Side-chain changes in a minibinder designed against endoribonuclease YbeY

The starting design was an 87-residue minibinder with three helices and an acidic tail, modelled against endoribonuclease YbeY from Robiginitomaculaceae. All structures and binding effects described here were predicted by computation, and none was measured.

Target sequence: MSLPFDIDIALQSDTWSNHEAVIYKSVSAILEVLESPRLGELSIALSDDAQIRCLNREYRGKDKPTNVLSFPVPPPAPLLGDIVLAYETVESEAKEKNISFDNHLSHLIIHGFLHLQGYDHINEEDASIMEALEIQALTLLNIDNPYLY

Starting binder sequence: MTLLEEVKEELKEWWRANRGSFDRYAYYYFLEYAEELLEEVEEGDDGVDEDEREEAIEYLEELIEGLADFLARNRDNLAYDADDDDQ

The binder's helices gathered around the target's proline-rich loop, Pro72 to Leu79, while Arg16 and Arg19 of the binder paired with nearby acidic residues. The tail lay along the target's Ser70 and reached its His111, His115 and His121. Each mutant was made from the current lead, initially this design, and compared with it. Below, changed residues are always the binder's, and the partners they touch are the target's.

The first mutant had lysine in place of Arg19, which formed salt bridges with Asp8 and Asp82 and a hydrogen bond to Ser43, and glutamate in place of Asp23, whose backbone bonded to the target's Tyr59. These changes left predicted binding as it was and were not kept. Lys19 lost Asp8 but retained its other partners, and Glu23 preserved the backbone bond. Keeping both charges probably made the exchange tolerable.

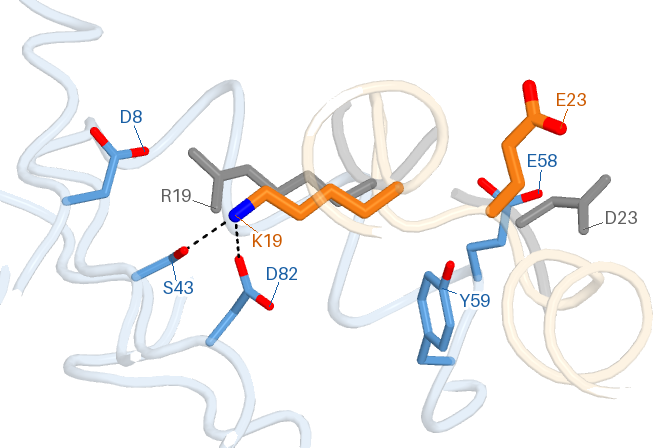
Lysine in place of Arg19 and glutamate in place of Asp23, with old side chains gray, new ones orange and the target's Asp8, Ser43, Glu58, Tyr59 and Asp82 blue. These views use one predicted model apiece and draw its polar contacts as dashes; some don't hold up in repeat predictions, and the text doesn't count them.

Glutamine was next put in place of Lys8, which rested against Pro78 from the first helix. The modelled complex seemed just as tightly bound, and the lead stood. Gln8 made the same contact, suggesting that it needed no positive charge.

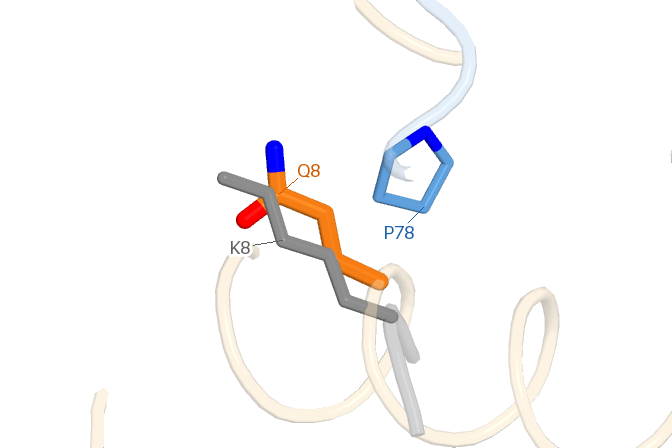
Glutamine in place of Lys8, beside the target's Pro78.

Another mutant combined threonine in place of Arg24, glutamate in place of Leu63 and methionine in place of Phe70. Arg24 only grazed Glu58 and the target's Tyr59, whereas in the third helix Leu63 covered Pro76 and Ala77, and Phe70 lay on Pro72 and Pro74. The predicted hold was far looser than the lead's. Thr24 bonded through its backbone to Tyr59 and Glu63 reached the backbone of Ala77, but Met70 lost Pro72, and the binder's Leu11 and Phe30 left the proline-rich loop. A charge against this nonpolar surface and the missing aromatic ring were both plausible causes.

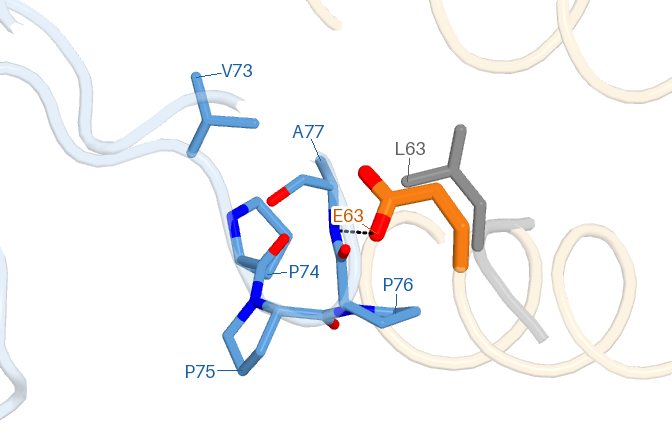
Glutamate in place of Leu63, with target residues Val73 to Ala77.

Tyrosine in place of Asp85, a tail residue that formed a salt bridge with Lys64, left expected binding about the same and was not retained. Tyr85 lay against His121, Glu124 and Ala127, with a backbone bond to His121. The new contacts may simply have offset the lost charge pair.

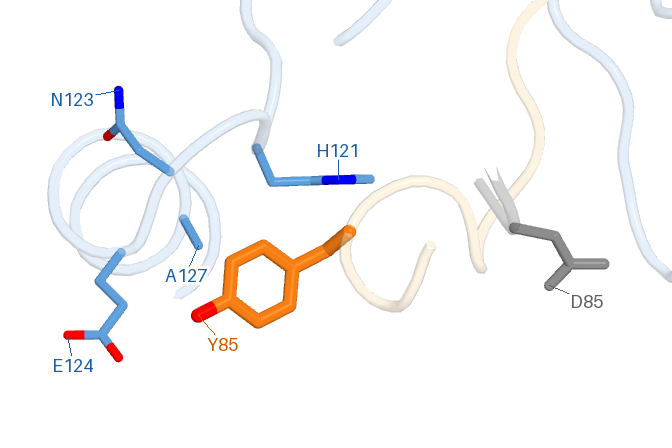
Tyrosine in place of Asp85 near the target's His121, Glu124 and Ala127, with the old binder laid onto the new pose.

The next mutant carried lysine in place of Trp15, which touched Val73 and Leu79 and hydrogen-bonded to Asp82. It also had methionine in place of both Asp76 and Asn77, loop residues on the fringe of the target's Tyr59. The predicted complex seemed as tightly bound as before, so the lead stayed. Lys15 lost Val73, kept Leu79 and formed a salt bridge with Asp82, perhaps compensating for the ring. The methionines remained peripheral.

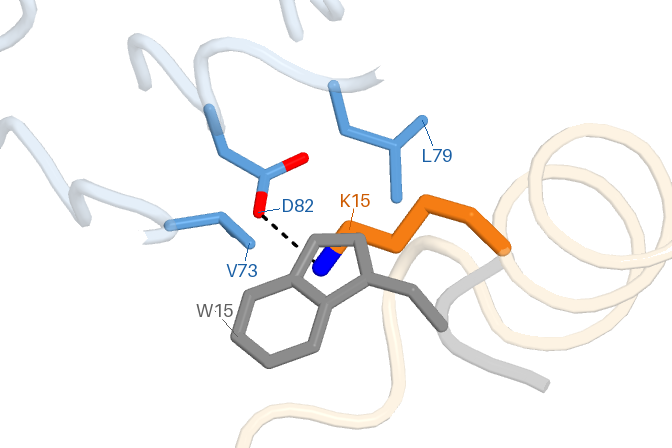
Lysine in place of Trp15, with the target's Val73, Leu79 and Asp82.

Tyrosine in place of Asp85, the partner of Lys64, was then combined with asparagine in place of Arg19, the partner of Asp8, Ser43 and Asp82. The computed hold was neither firmer nor looser, and neither change was kept. Asn19 only hydrogen-bonded to Asp82, and this time Tyr85 found no stable partner. The lost salt bridges apparently contributed little in this design.

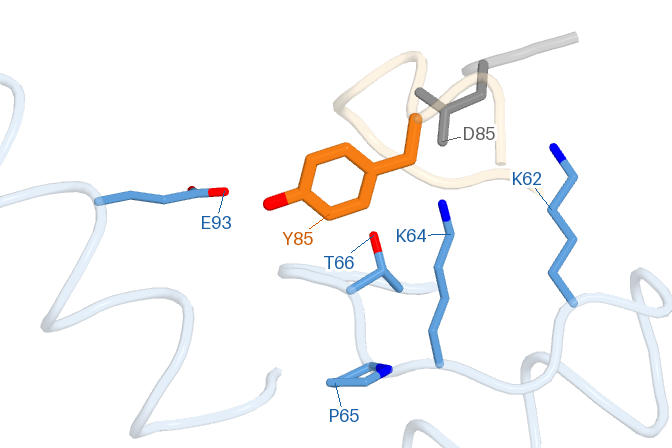
Tyrosine in place of Asp85, with the target's Lys62, Lys64, Pro65, Thr66 and Glu93.

A further mutant had glutamate in place of Asp23, asparagine in place of Leu63 and phenylalanine in place of Leu67. The old residues had supplied, respectively, a backbone bond to the target's Tyr59, cover for Pro76 and Ala77, and contact with Pro74. Together the changes weakened predicted binding and were dropped. Glu23 kept its bond but approached the like-charged Glu58. Asn63 added a bond to the backbone of Ala77, and Phe67 extended to Val73, which the binder's Phe30 no longer touched. A polar residue at position 63 was again suspect, although repulsion or crowding could also have contributed.

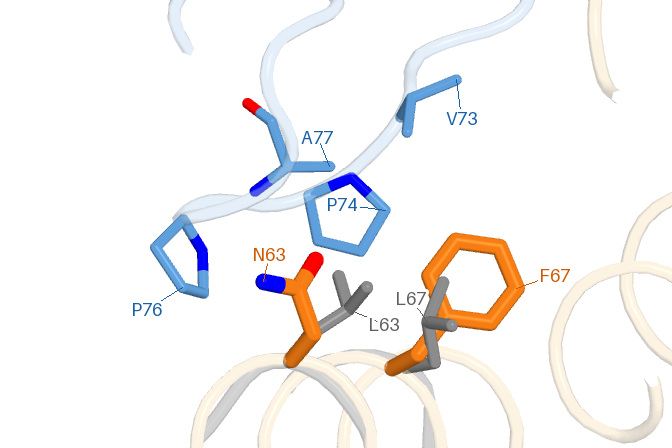
Asparagine in place of Leu63 and phenylalanine in place of Leu67, with the target's Val73, Pro74, Pro76 and Ala77.

Proline was tried in place of Phe22, which leaned on the target's Tyr59 from the loop after the first helix. The modelled complex seemed more tightly bound, and this mutant became the current lead. Pro22 only brushed Cys54, Leu55 and Glu58, so its own contacts hardly explained the gain. However, the binder's Ser21 acquired a backbone bond to Tyr59, and its Arg19 a salt bridge with Glu41. Proline restricts the backbone and may have settled the loop in a better position.

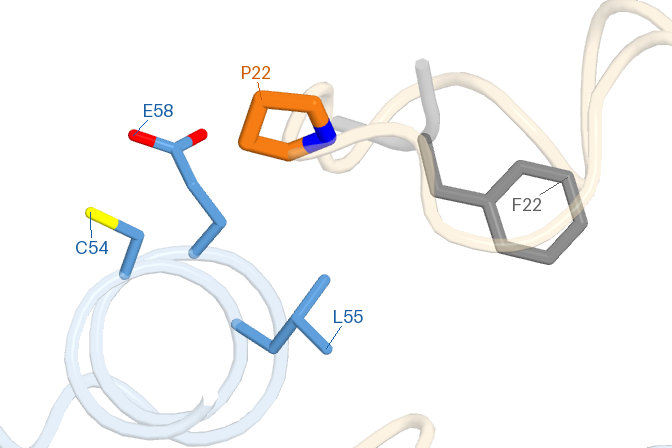
Proline in place of Phe22 near the target's Cys54, Leu55 and Glu58, with the old binder laid onto the new pose.

Leucine in place of Lys12, which touched Pro78 and Leu79, was paired with threonine in place of Ala82, which touched His111. Against the new lead, the predicted hold was about equal, and the pair was not adopted. Leu12 additionally reached Glu41, and Thr82 hydrogen-bonded to Asn67 while keeping His111. These extra contacts brought no evident advantage.

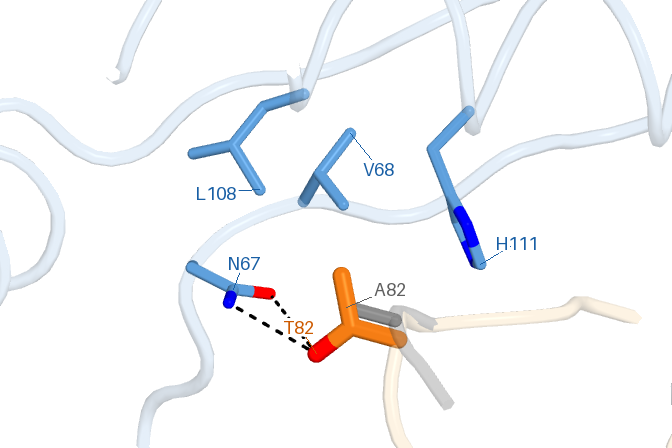
Threonine in place of Ala82, with the target's Asn67, Val68, Leu108 and His111.

Leucine in place of Lys12, beside Pro78 and Leu79, was also paired with serine in place of Asp81. That aspartate formed a salt bridge with Arg60, a hydrogen bond to Thr66 and a backbone bond to His111. This pair strengthened predicted binding, and both changes entered the lead. Leu12 again touched Glu41, Pro78 and Leu79, while Ser81 bonded to Thr66, Asn67 and the backbone of Val68. Since leucine had brought no gain alongside Thr82, the small, neutral serine was the likelier contributor, though it was never tested alone.

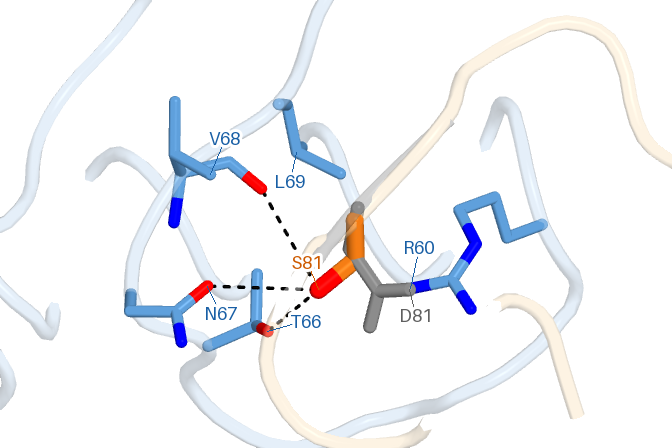
Serine in place of Asp81, with the target's Arg60 and Thr66 to Leu69.

The same positions then received phenylalanine in place of Leu12, which lay on Glu41, Pro78 and Leu79, and asparagine in place of Ser81, which bonded to Thr66, Asn67 and Val68. The modelled complex seemed much more loosely bound, and the lead was retained. Phe12 lost Pro78, and Asn81 returned to the earlier aspartate's partners, Arg60, Thr66 and His111, without its charge. Either larger side chain may have fitted poorly.

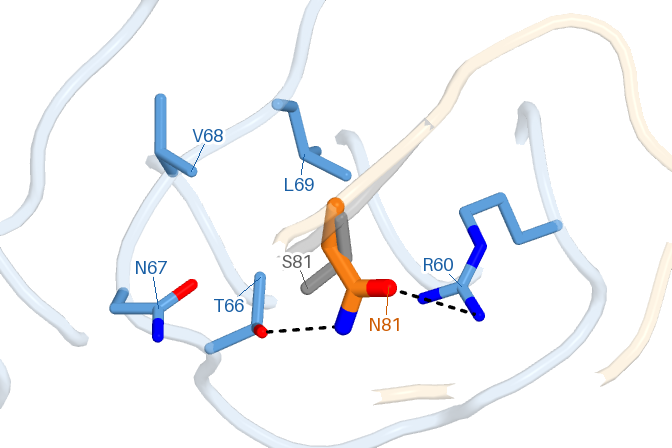
Asparagine in place of Ser81, with the target's Arg60 and Thr66 to Leu69.

The next mutant had asparagine in place of Asp23, tyrosine in place of Phe70 and lysine in place of Tyr80. Asp23 bonded through its backbone to the target's Tyr59, and Phe70 covered Pro72 and Pro74. Tyr80 paired backbone to backbone with Ser70 and touched Pro72 and His115. The predicted hold was firmer, and all three changes were carried forward. Lys80 preserved the tyrosine's contacts and added a salt bridge with Asp120, Asn23 kept its bond while removing a negative charge near Glu58, and Tyr70 retained only Pro72. Better charge matching was a plausible reason, though no change was isolated. The binder's Ser81 lost its recently described bonds, so these were apparently dispensable.

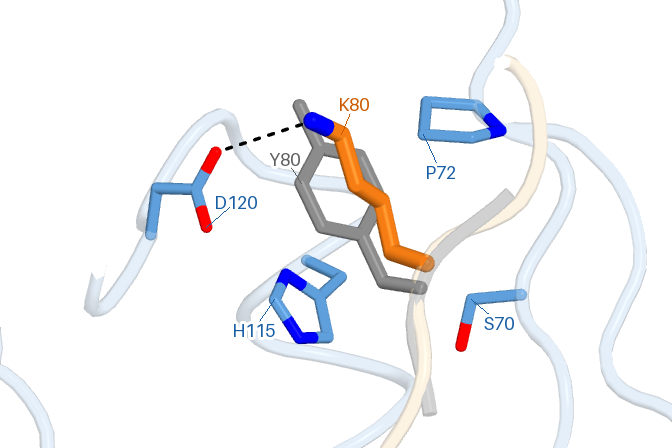
Lysine in place of Tyr80, with the target's Ser70, Pro72, His115 and Asp120.

Asparagine in place of Leu11 was combined with proline in place of Ala79 and arginine in place of Lys80. Leu11 touched Pro78, Ala79 sat against the target's Tyr59, Arg60 and Phe71, and Lys80 engaged Ser70, Pro72, His115 and Asp120. The changes greatly weakened predicted binding and were discarded. Asn11 still met Pro78, Pro79 added Leu69, and Arg80 lost only Pro72, but the binder's Arg19 lost its salt bridges with Glu41 and Asp82. Proline might have strained the tail beside its backbone pairing, or asparagine might have unsettled the first helix.

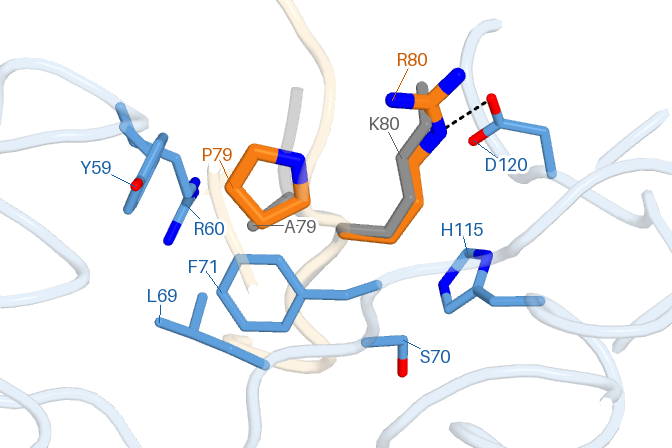
Arginine in place of Lys80 and proline in place of Ala79, with the target's Tyr59, Arg60, Ser70, Phe71, His115 and Asp120.

Asparagine was put in place of Asp84, which by then made only glancing contact with His121. The computed complex seemed just as tightly bound, and the lead stood. Asn84 had no lasting partner, consistent with a marginal position.

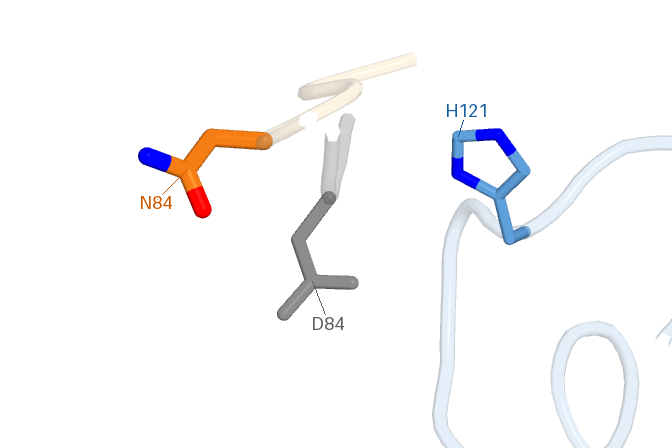
Asparagine in place of Asp84, near the target's His121.

Another mutant carried asparagine in place of Arg16, methionine in place of the binder's Tyr59 and isoleucine in place of Leu78. Arg16 formed a salt bridge with Glu41, the tyrosine lay on Pro76 and bonded to its backbone, and Leu78 paired with the backbone of the target's Tyr59. The predicted hold was looser, and the mutant was set aside. Ile78 kept its pairing and added side-chain contact, but Asn16 scarcely reached Glu41, and Met59 touched Pro76 without a hydrogen bond. The binder's Arg19 also lost Glu41. These polar losses probably outweighed the added packing.

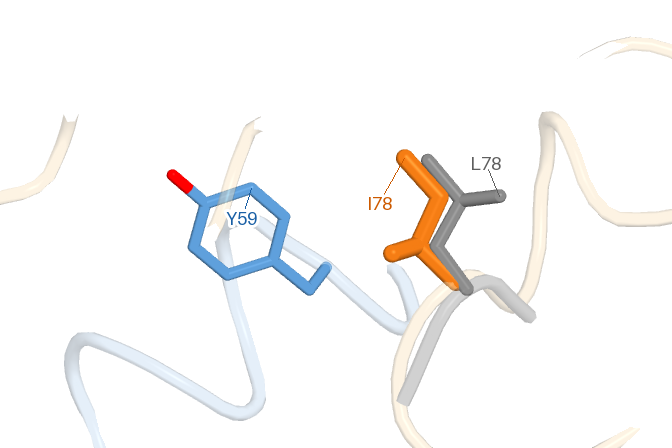
Isoleucine in place of Leu78, beside the target's Tyr59.

Glutamine in place of Ala82, which touched His111, was tried with valine in place of Gln87, whose backbone bonded to Lys62. Expected binding was essentially unaltered, and neither was kept. Gln82 stayed on His111 and bonded to Asn67, as threonine had, while Val87 merely grazed Ile122. Reaching Asn67 from position 82 again showed no clear benefit.

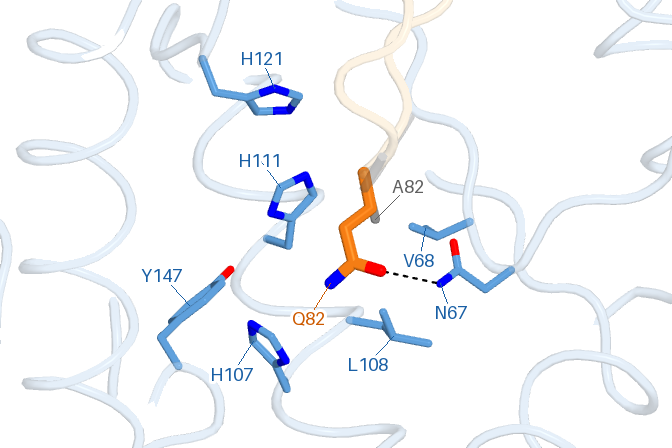
Glutamine in place of Ala82, with the target's Asn67, Val68, Leu108 and His111.

The best design overall therefore carried Leu12, Pro22, Asn23, Tyr70, Lys80 and Ser81. It was predicted to bind far better than the starting design, and its interface was modelled with confidence.

Final binder sequence: MTLLEEVKEELLEWWRANRGSPNRYAYYYFLEYAEELLEEVEEGDDGVDEDEREEAIEYLEELIEGLADYLARNRDNLAKSADDDDQ

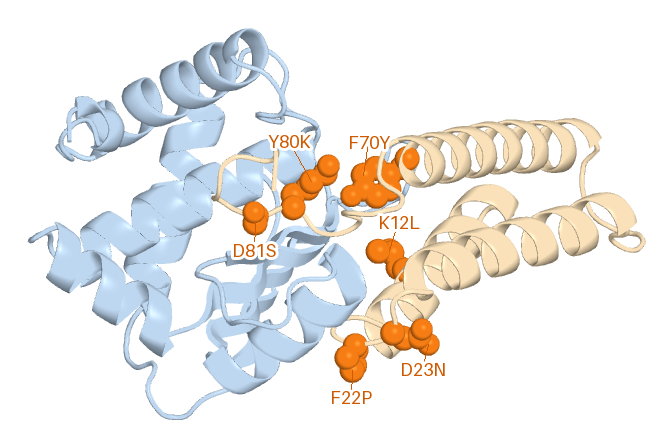
The whole final complex, with the target pale blue, the binder pale orange and side chains that differ from the start as orange spheres.

The predictions favored largely nonpolar cover for the target's proline-rich loop, with leucines at binder positions 11, 12, 63 and 67, tyrosine at 59 and an aromatic ring at 70 against Pro72. They favored proline at binder position 22, in a loop that held the target's Glu58 and Tyr59 largely through its backbone, and the best design had neutral asparagine at 23. Its Arg16 and Arg19 faced the target's acidic patch around Glu41, although position 19 had tolerated substitution early on. In the tail, the favored arrangement kept backbone pairing from positions 78 and 80, with alanine at 79, lysine at 80 reaching the target's Asp120, and a small serine at 81. Binder positions 8, 82, 84, 85 and 87 appeared permissive.

The changes to avoid were seen only in combinations, so each remained a suspect rather than a proven cause. In the binder, the predictions disfavored mutants with polar residues at 11 or 63, bulkier ones at 12, 67 or 81, methionine at 59 or 70, proline at 79 with arginine at 80, or loss of the arginine at 16.